Side-chain replacements in a nanobody against UPF0435 protein SAMN05421781_0225

The target was the Bacillaceae UPF0435 protein SAMN05421781_0225: MSLEQANRDNLDYMITDLQKKLQIVNVSVMKPEHFDVDQYHEIKEIYDMVDSKNNISVSEMQAIVSELGHLRKG

The starting nanobody, numbered sequentially along its chain, was: EVQLVESGGGLVKPGGSLRLSCAASGFTLSYLRMAWFRQAPGKEREFVSKILGAGLTSYADSVKGRFTISRDNAKNSLYLQMNSLRAEDTAVYYCARLYYEGGEKYEIWGQGTLVTVSS

A model of the two together, with the target as the first chain:
Amino acid sequence: MSLEQANRDNLDYMITDLQKKLQIVNVSVMKPEHFDVDQYHEIKEIYDMVDSKNNISVSEMQAIVSELGHLRKG
Amino acid sequence: EVQLVESGGGLVKPGGSLRLSCAASGFTLSYLRMAWFRQAPGKEREFVSKILGAGLTSYADSVKGRFTISRDNAKNSLYLQMNSLRAEDTAVYYCARLYYEGGEKYEIWGQGTLVTVSS
């Protein structure tokens, strides 16, 4: 799947896949509608960083969640 | 006037350490995405490390575990701590702010600071 185009469908995919990769149990804290397509490149940067890792430490996970919280609009 | 000015480069022996600094003027670097790049003679500029708005960091595989990016908001400065230096780390190191606004990519680069790792 190509995530090179900045669009709603790709953004929704990235947020949903991040929920899985970060093993988020309560998805209500990170839903696709919390993010604007204008934030696409910032979110893709985080997504690519997560996607490139085999293992994510607890402290890394907390930092990633903080970055997403910094970007969410709600 | 928006500027990034790197400092701290120099000559160091293999296995040594250096701390690079990047002073920002004309803007506040707190909560901004910032990065370090490097360019060795005859090679393309390559990514070294980045720090995101809330502090998430990333490193190129070649420097992971040896280099640490950090930020000091009070001094409006970005840092790169380089440990266990190797000859292959010899390069001009650049501080950068790369960002998108309205779908357009913008780049702010420093002038660079030379790091030479040699016996």
């Amino acid at each position: 799947m190509s995530l090179e185009q900045a669009n709603r469908d790709n953004l929704d995919y990235m947020i949903t896949d991040l929920q899985k990769k970060l093993q988020i149990v309560n998805v209500s804290v990170m839903k696709p509608e919390h993010f604007d397509v204008d934030q696409y490149h910032e979110i893709k940067e985080i997504y690519d960083m997560v996607d490139s890792k085999n293992n994510i430490s607890v402290s890394e996970m907390q930092a990633i969640v903080s970055e997403l919280g910094h970007l969410r609009k709600g | 006037e928006v500027q990034l000015v790197e400092s701290g480069g120099g000559l160091v022996k293999p296995g040594g350490s250096l701390r690079l600094s990047c002073a920002a003027s004309g803007f506040t670097l707190s909560y901004l995405r910032m990065a370090w790049f490097r360019q060795a003679p005859g090679k393309e500029r390559e990514f070294v490390s980045k720090i995101l708005g809330a502090g998430l960091t990333s490193y190129a595989d070649s420097v992971k575990g040896r280099f640490t990016i950090s930020r000091d908001n009070a001094k409006n400065s970005l840092y790169l701590q380089m440990n266990s230096l190797r000859a292959e780390d010899t390069a001009v190191y650049y501080c950068a702010r790369l960002y998108y606004e309205g779908g357009e990519k913008y780049e702010i680069w420093g002038q660079g600071t030379l790091v030479t790792v040699s016996s």

All structures and binding effects described here were computed, and none was measured.

The first candidate changed binder Leu56 to Asn. This CDR2 leucine lay against target Met49, Ile64 and Glu67, and its backbone hydrogen-bonded to Glu67. The candidate ranked lower, so the starting sequence remained the working design. No reliable binding arrangement emerged, probably because a small polar amide was a poor substitute for leucine on the nonpolar surface of Met49 and Ile64.

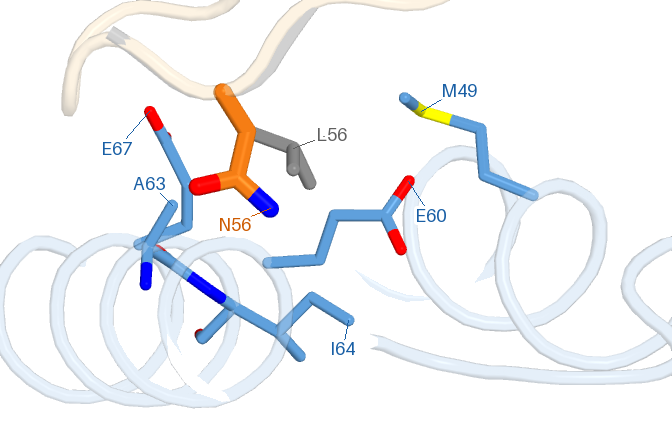
Binder Leu56 (gray) to Asn (orange) is overlaid on the earlier pose, with target Met49, Ile64 and Glu67 in blue. The close-ups each come from a single predicted structure, whose polar contacts are dashed; the discussion ignores those that don't recur across predictions.

The second candidate combined binder Gly53 to Pro with Gly103 to Leu. The Gly53 backbone hydrogen-bonded to target Glu67, while Gly103 in CDR3 had no steady partner. The predicted effect was positive, and both replacements entered the working design. Pro53 now rested on target His70, and Leu103 reached target Ala6 and His41. The added nonpolar contact apparently outweighed the loss of the Gly53 bond and of the contacts from binder Tyr31 to target His70 and binder Arg33 to target Glu42. This comparison alone could not divide the credit.

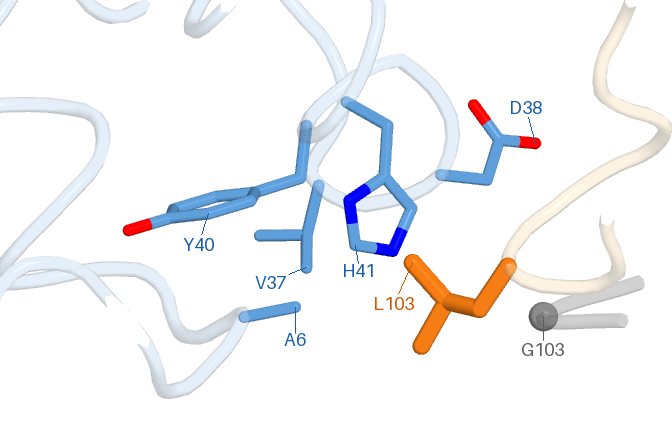
Binder Gly103 to Leu is shown with target Ala6, Asp38 and His41.

Next came binder Arg33 to Val together with Leu103 to Tyr. Arg33 in CDR1 formed a salt bridge with target Glu45, and Leu103 touched target Ala6 and His41. The candidate scored far below the working design and was discarded. It could not be placed confidently on the target. Valine could not supply the positive charge, and tyrosine may have been too large for the leucine site, so either might have been responsible.

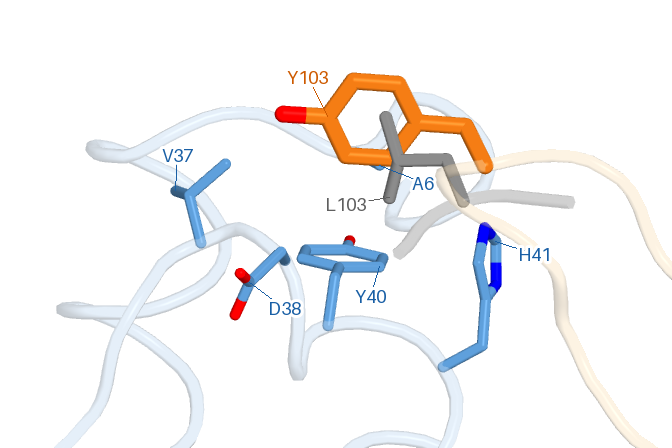
Binder Leu103 to Tyr is shown near target Ala6, Tyr40 and His41.

Binder Leu103 to Gly was then tried alone, removing the side chain that met target Ala6 and His41. Predicted binding was greatly reduced, and leucine was kept. The glycine variant had no dependable pose. With Pro53 present, the leucine evidently mattered a great deal, perhaps by anchoring CDR3 at this end of the site.

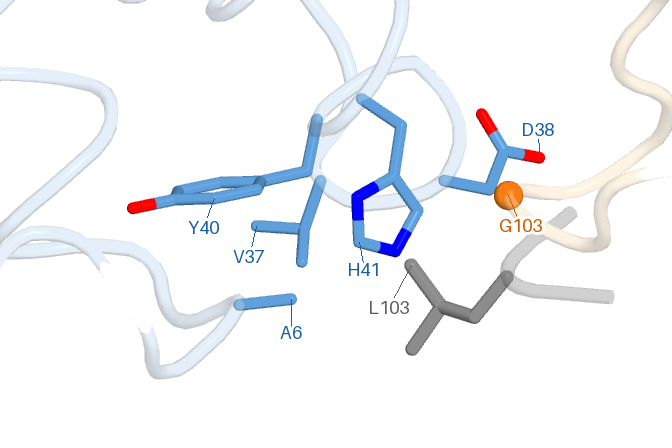
Binder Leu103 to Gly is overlaid on the earlier pose beside target Ala6, Asp38 and His41.

The fifth candidate paired binder Leu52 to Tyr with Ser58 to Leu. Both original residues touched target Met49, and Leu52 also lay against target Glu67. The modelled interface deteriorated, and neither replacement was retained. The prediction left the complex unsettled. Enlarging two side chains around the same methionine may have crowded it, although their separate effects were unknown.

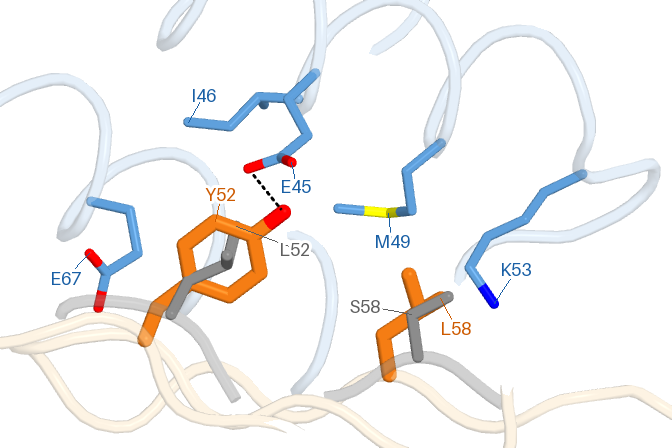
Binder Leu52 to Tyr and Ser58 to Leu are shown with target Glu45, Met49 and Glu67.

Another pair was binder Lys50 to Arg and Tyr100 to Gln. Lys50 made a salt bridge with target Glu45 and touched Met49, while Tyr100 covered target His41 and Glu42. The predicted effect was strongly negative, leaving the working design as it was. No trustworthy contacts could be assigned. Arginine preserved the charge, but its broader tip may not have fitted, and glutamine lacked the flat ring that tyrosine had laid on the helix. Either difference could have caused the decline.

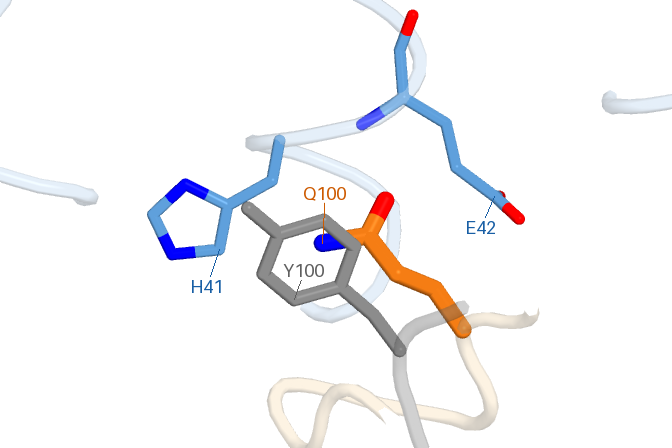
Binder Tyr100 to Gln is shown beside target His41 and Glu42.

The seventh candidate changed only binder Leu52 to Thr, at the contact with target Met49 and Glu67. It ranked far lower and was set aside. No convincing complex formed in the model. Threonine, being shorter, more polar and branched close to the backbone, probably could not fill the space that leucine had occupied.

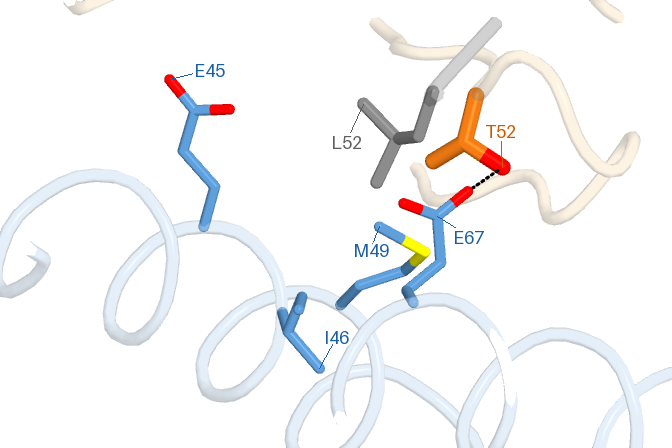
Binder Leu52 to Thr is shown among target Glu45, Ile46, Met49 and Glu67.

Binder Leu56 to Tyr was then combined with Ser58 to Glu. Leu56 sat among target Met49, Ala63, Ile64 and Glu67, with a backbone hydrogen bond to Glu67, and Ser58 touched Met49. Predicted binding was sharply reduced, so both were dropped. The nanobody's placement became uncertain. Taken with the earlier asparagine result, this suggested that position 56 suited a medium-sized aliphatic side chain, though the glutamate could also have contributed.

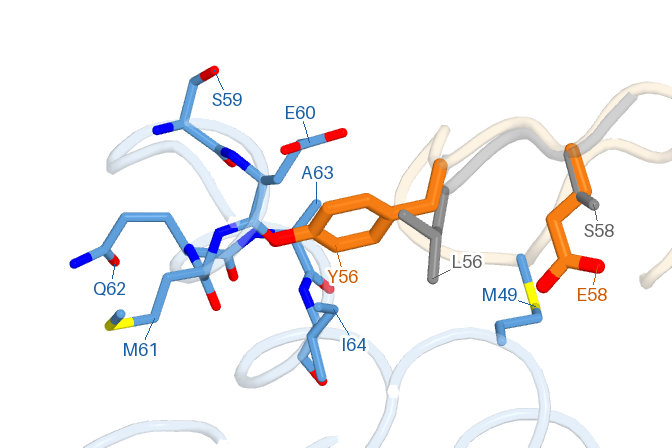
Binder Leu56 to Tyr and Ser58 to Glu are overlaid on the earlier pose near target Met49, Glu60, Ala63 and Ile64.

The ninth candidate carried binder Ala54 to Met and Ser58 to Asp. Ala54 touched target Ser66 and Glu67 and hydrogen-bonded to the latter through its backbone, while Ser58 lay against target Met49. This candidate scored above the working design and took its place. Met54 kept the alanine's contacts and extended to target His70. Asp58 still touched Met49, although binder Leu52 no longer did. The longer reach of methionine along the helix was a plausible source of the gain, but it was not separated from the effect of aspartate.

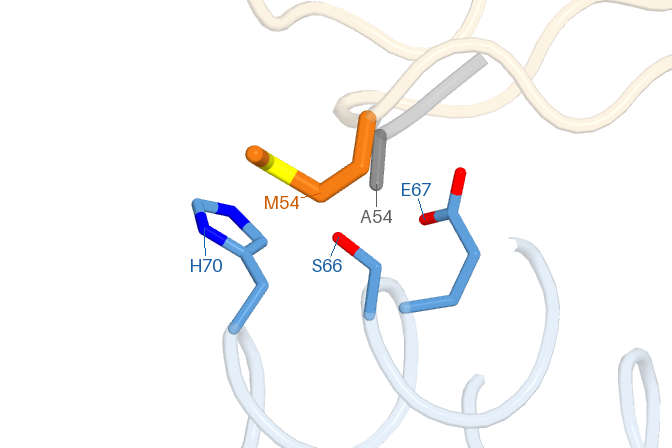
Binder Ala54 to Met is shown with target Ser66, Glu67 and His70.

Binder Pro53 to Gly then restored the starting residue at a position that rested on target His70. The predicted effect was negative, and proline stayed. Glycine recovered its backbone hydrogen bond to target Glu67 but gave up the histidine contact. The proline ring therefore seemed worth more than that bond, whether through direct contact or by stiffening the loop.

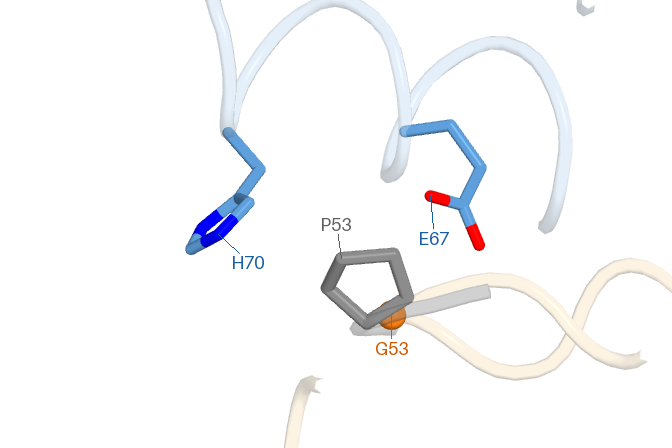
Binder Pro53 to Gly is shown beside target Glu67 and His70.

The eleventh candidate joined binder Leu52 to Met with Thr57 to Leu. Leu52 contacted target Glu67, whereas Thr57 only grazed target Met49. The pair ranked lower and was not carried forward. Met52 kept the Glu67 contact and added target Ile46, and Leu57 remained at the fringe of Met49, so these contacts did not explain the decline. Elsewhere, binder Lys64 came close to target Lys53, and repulsion between the two positive charges may have played a part.

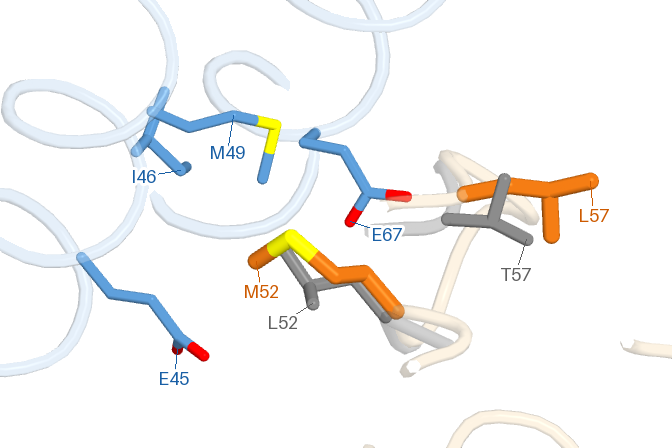
Binder Leu52 to Met and Thr57 to Leu are shown with target Ile46, Met49 and Glu67.

Binder Lys50 to Arg appeared again, this time with Met54 to Thr. Lys50 paired with target Glu45, and Met54 ran along target Ser66, Glu67 and His70. The modelled interface deteriorated severely, and the working design was retained. There was no well-defined pose to inspect. Both candidates containing Arg50 had fared badly, which cast suspicion on its shape, but it was never tested alone. Here the short threonine might also have lost the reach to His70.

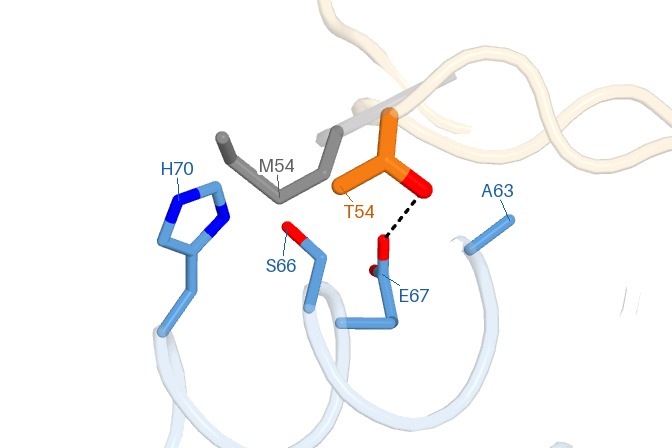
Binder Met54 to Thr is shown near target Ser66, Glu67 and His70.

The thirteenth candidate changed binder Leu52 to Asn, replacing the side chain that lay against target Glu67. It scored far below the working design and was rejected. The model found no secure placement for it. Asparagine roughly resembles leucine in shape but is polar and costly to shield from water, so this result and the threonine result both pointed to a need for nonpolar bulk.

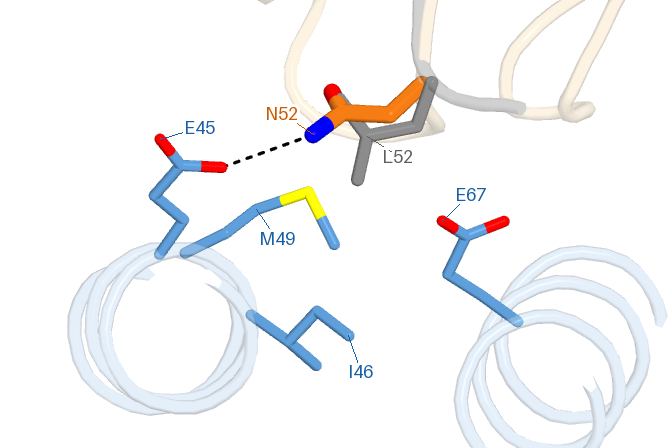
Binder Leu52 to Asn is shown among target Glu45, Ile46, Met49 and Glu67.

Binder Leu56 to Arg was next tested with Leu103 to Ile. Leu56 occupied the patch formed by target Met49, Ala63, Ile64 and Glu67, and Leu103 by then touched target Ala6, Asp38 and His41. Predicted binding was much reduced, and both leucines were kept. The complex could not be modelled with confidence. A long, charged arginine probably suited the largely nonpolar patch poorly, even with a glutamate nearby, and the different branching of isoleucine may have added to the cost.

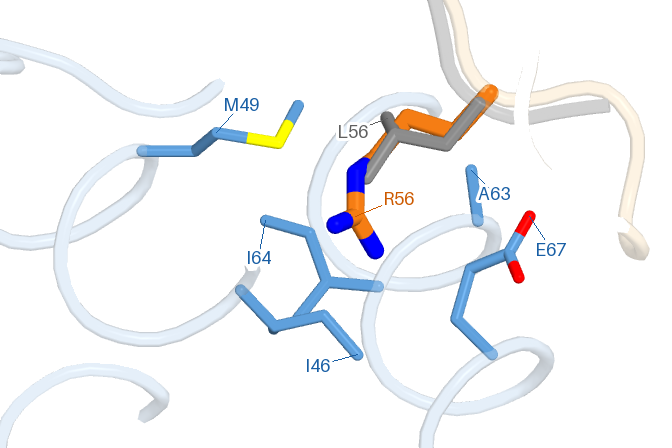
Binder Leu56 to Arg is overlaid on the earlier pose with target Met49, Ala63, Ile64 and Glu67.

The fifteenth candidate changed binder Leu98 to Tyr, at a CDR3 position with no consistent target contact. The modelled interface improved, and this became the working design. Tyr98 lay against target Glu45 and hydrogen-bonded to it. Binder Arg33 shifted its packing from Glu45 to target Glu42 while keeping its salt bridge, binder Leu52 regained target Met49, and binder Leu103 added a backbone hydrogen bond to target His41. Tyrosine probably helped because its ring spanned a gap that leucine could not and delivered a hydroxyl group to the carboxylate.

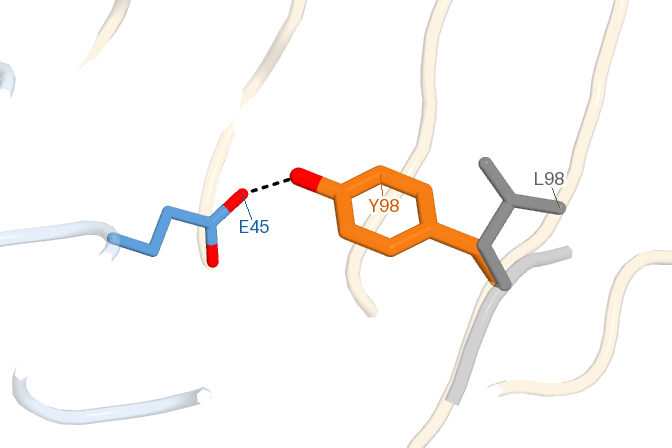
Binder Leu98 to Tyr is shown with target Glu45.

Binder Tyr100 to Arg replaced the ring that covered target His41 and Glu42. The candidate ranked far lower, so tyrosine remained. No credible binding arrangement was found, despite the possibility of a salt bridge with Glu42. The likely inference, also consistent with the earlier glutamine candidate, was that this surface favored a broad aromatic contact over a flexible polar or charged one.

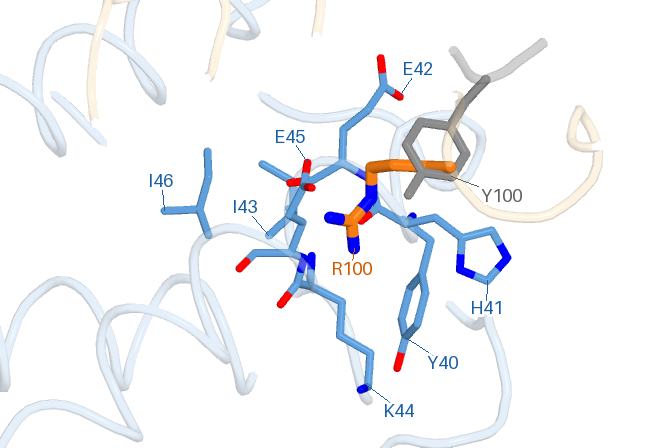
Binder Tyr100 to Arg is overlaid on the earlier pose beside target His41, Glu42 and Glu45.

The best design overall thus carried Gly53 to Pro, Ala54 to Met, Ser58 to Asp, Leu98 to Tyr and Gly103 to Leu. It ranked far higher than the starting nanobody, although its interface was predicted with only moderate confidence.

Its sequence was: EVQLVESGGGLVKPGGSLRLSCAASGFTLSYLRMAWFRQAPGKEREFVSKILPMGLTDYADSVKGRFTISRDNAKNSLYLQMNSLRAEDTAVYYCARYYYEGLEKYEIWGQGTLVTVSS

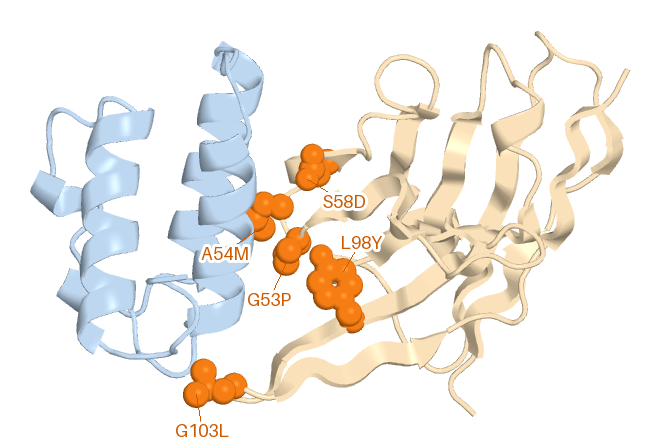
The final complex is shown with the target in pale blue, the binder in pale orange and the side chains that differ from the start as orange spheres.

The predictions favored a binder that surrounded target Glu45 with complementary partners: salt bridges from binder Arg33 and Lys50, and a hydrogen bond from Tyr98. Beside this polar cluster, they favored leucines at binder positions 52 and 56 against target Met49 and its neighbors, with the backbone of binder residues 54 to 56 hydrogen-bonding to target Glu67. Target His70 was best served by binder Pro53 and probably Met54, whose benefit was seen only together with Asp58. Around target His41, the preferred binder residues were an aromatic Tyr100 and an aliphatic Leu103.

The clearest things to avoid in the binder, according to the single replacements, were small polar residues at 52 or 56, glycine at 53 or 103, and arginine at 100. The paired replacements argued less firmly against altering Arg33 or Lys50, or exchanging the interface leucines for larger or differently shaped side chains. Although the site was rich in glutamates, no candidate that introduced an arginine improved predicted binding. The models preferred keeping the existing salt bridges and adding close-fitting contacts around them.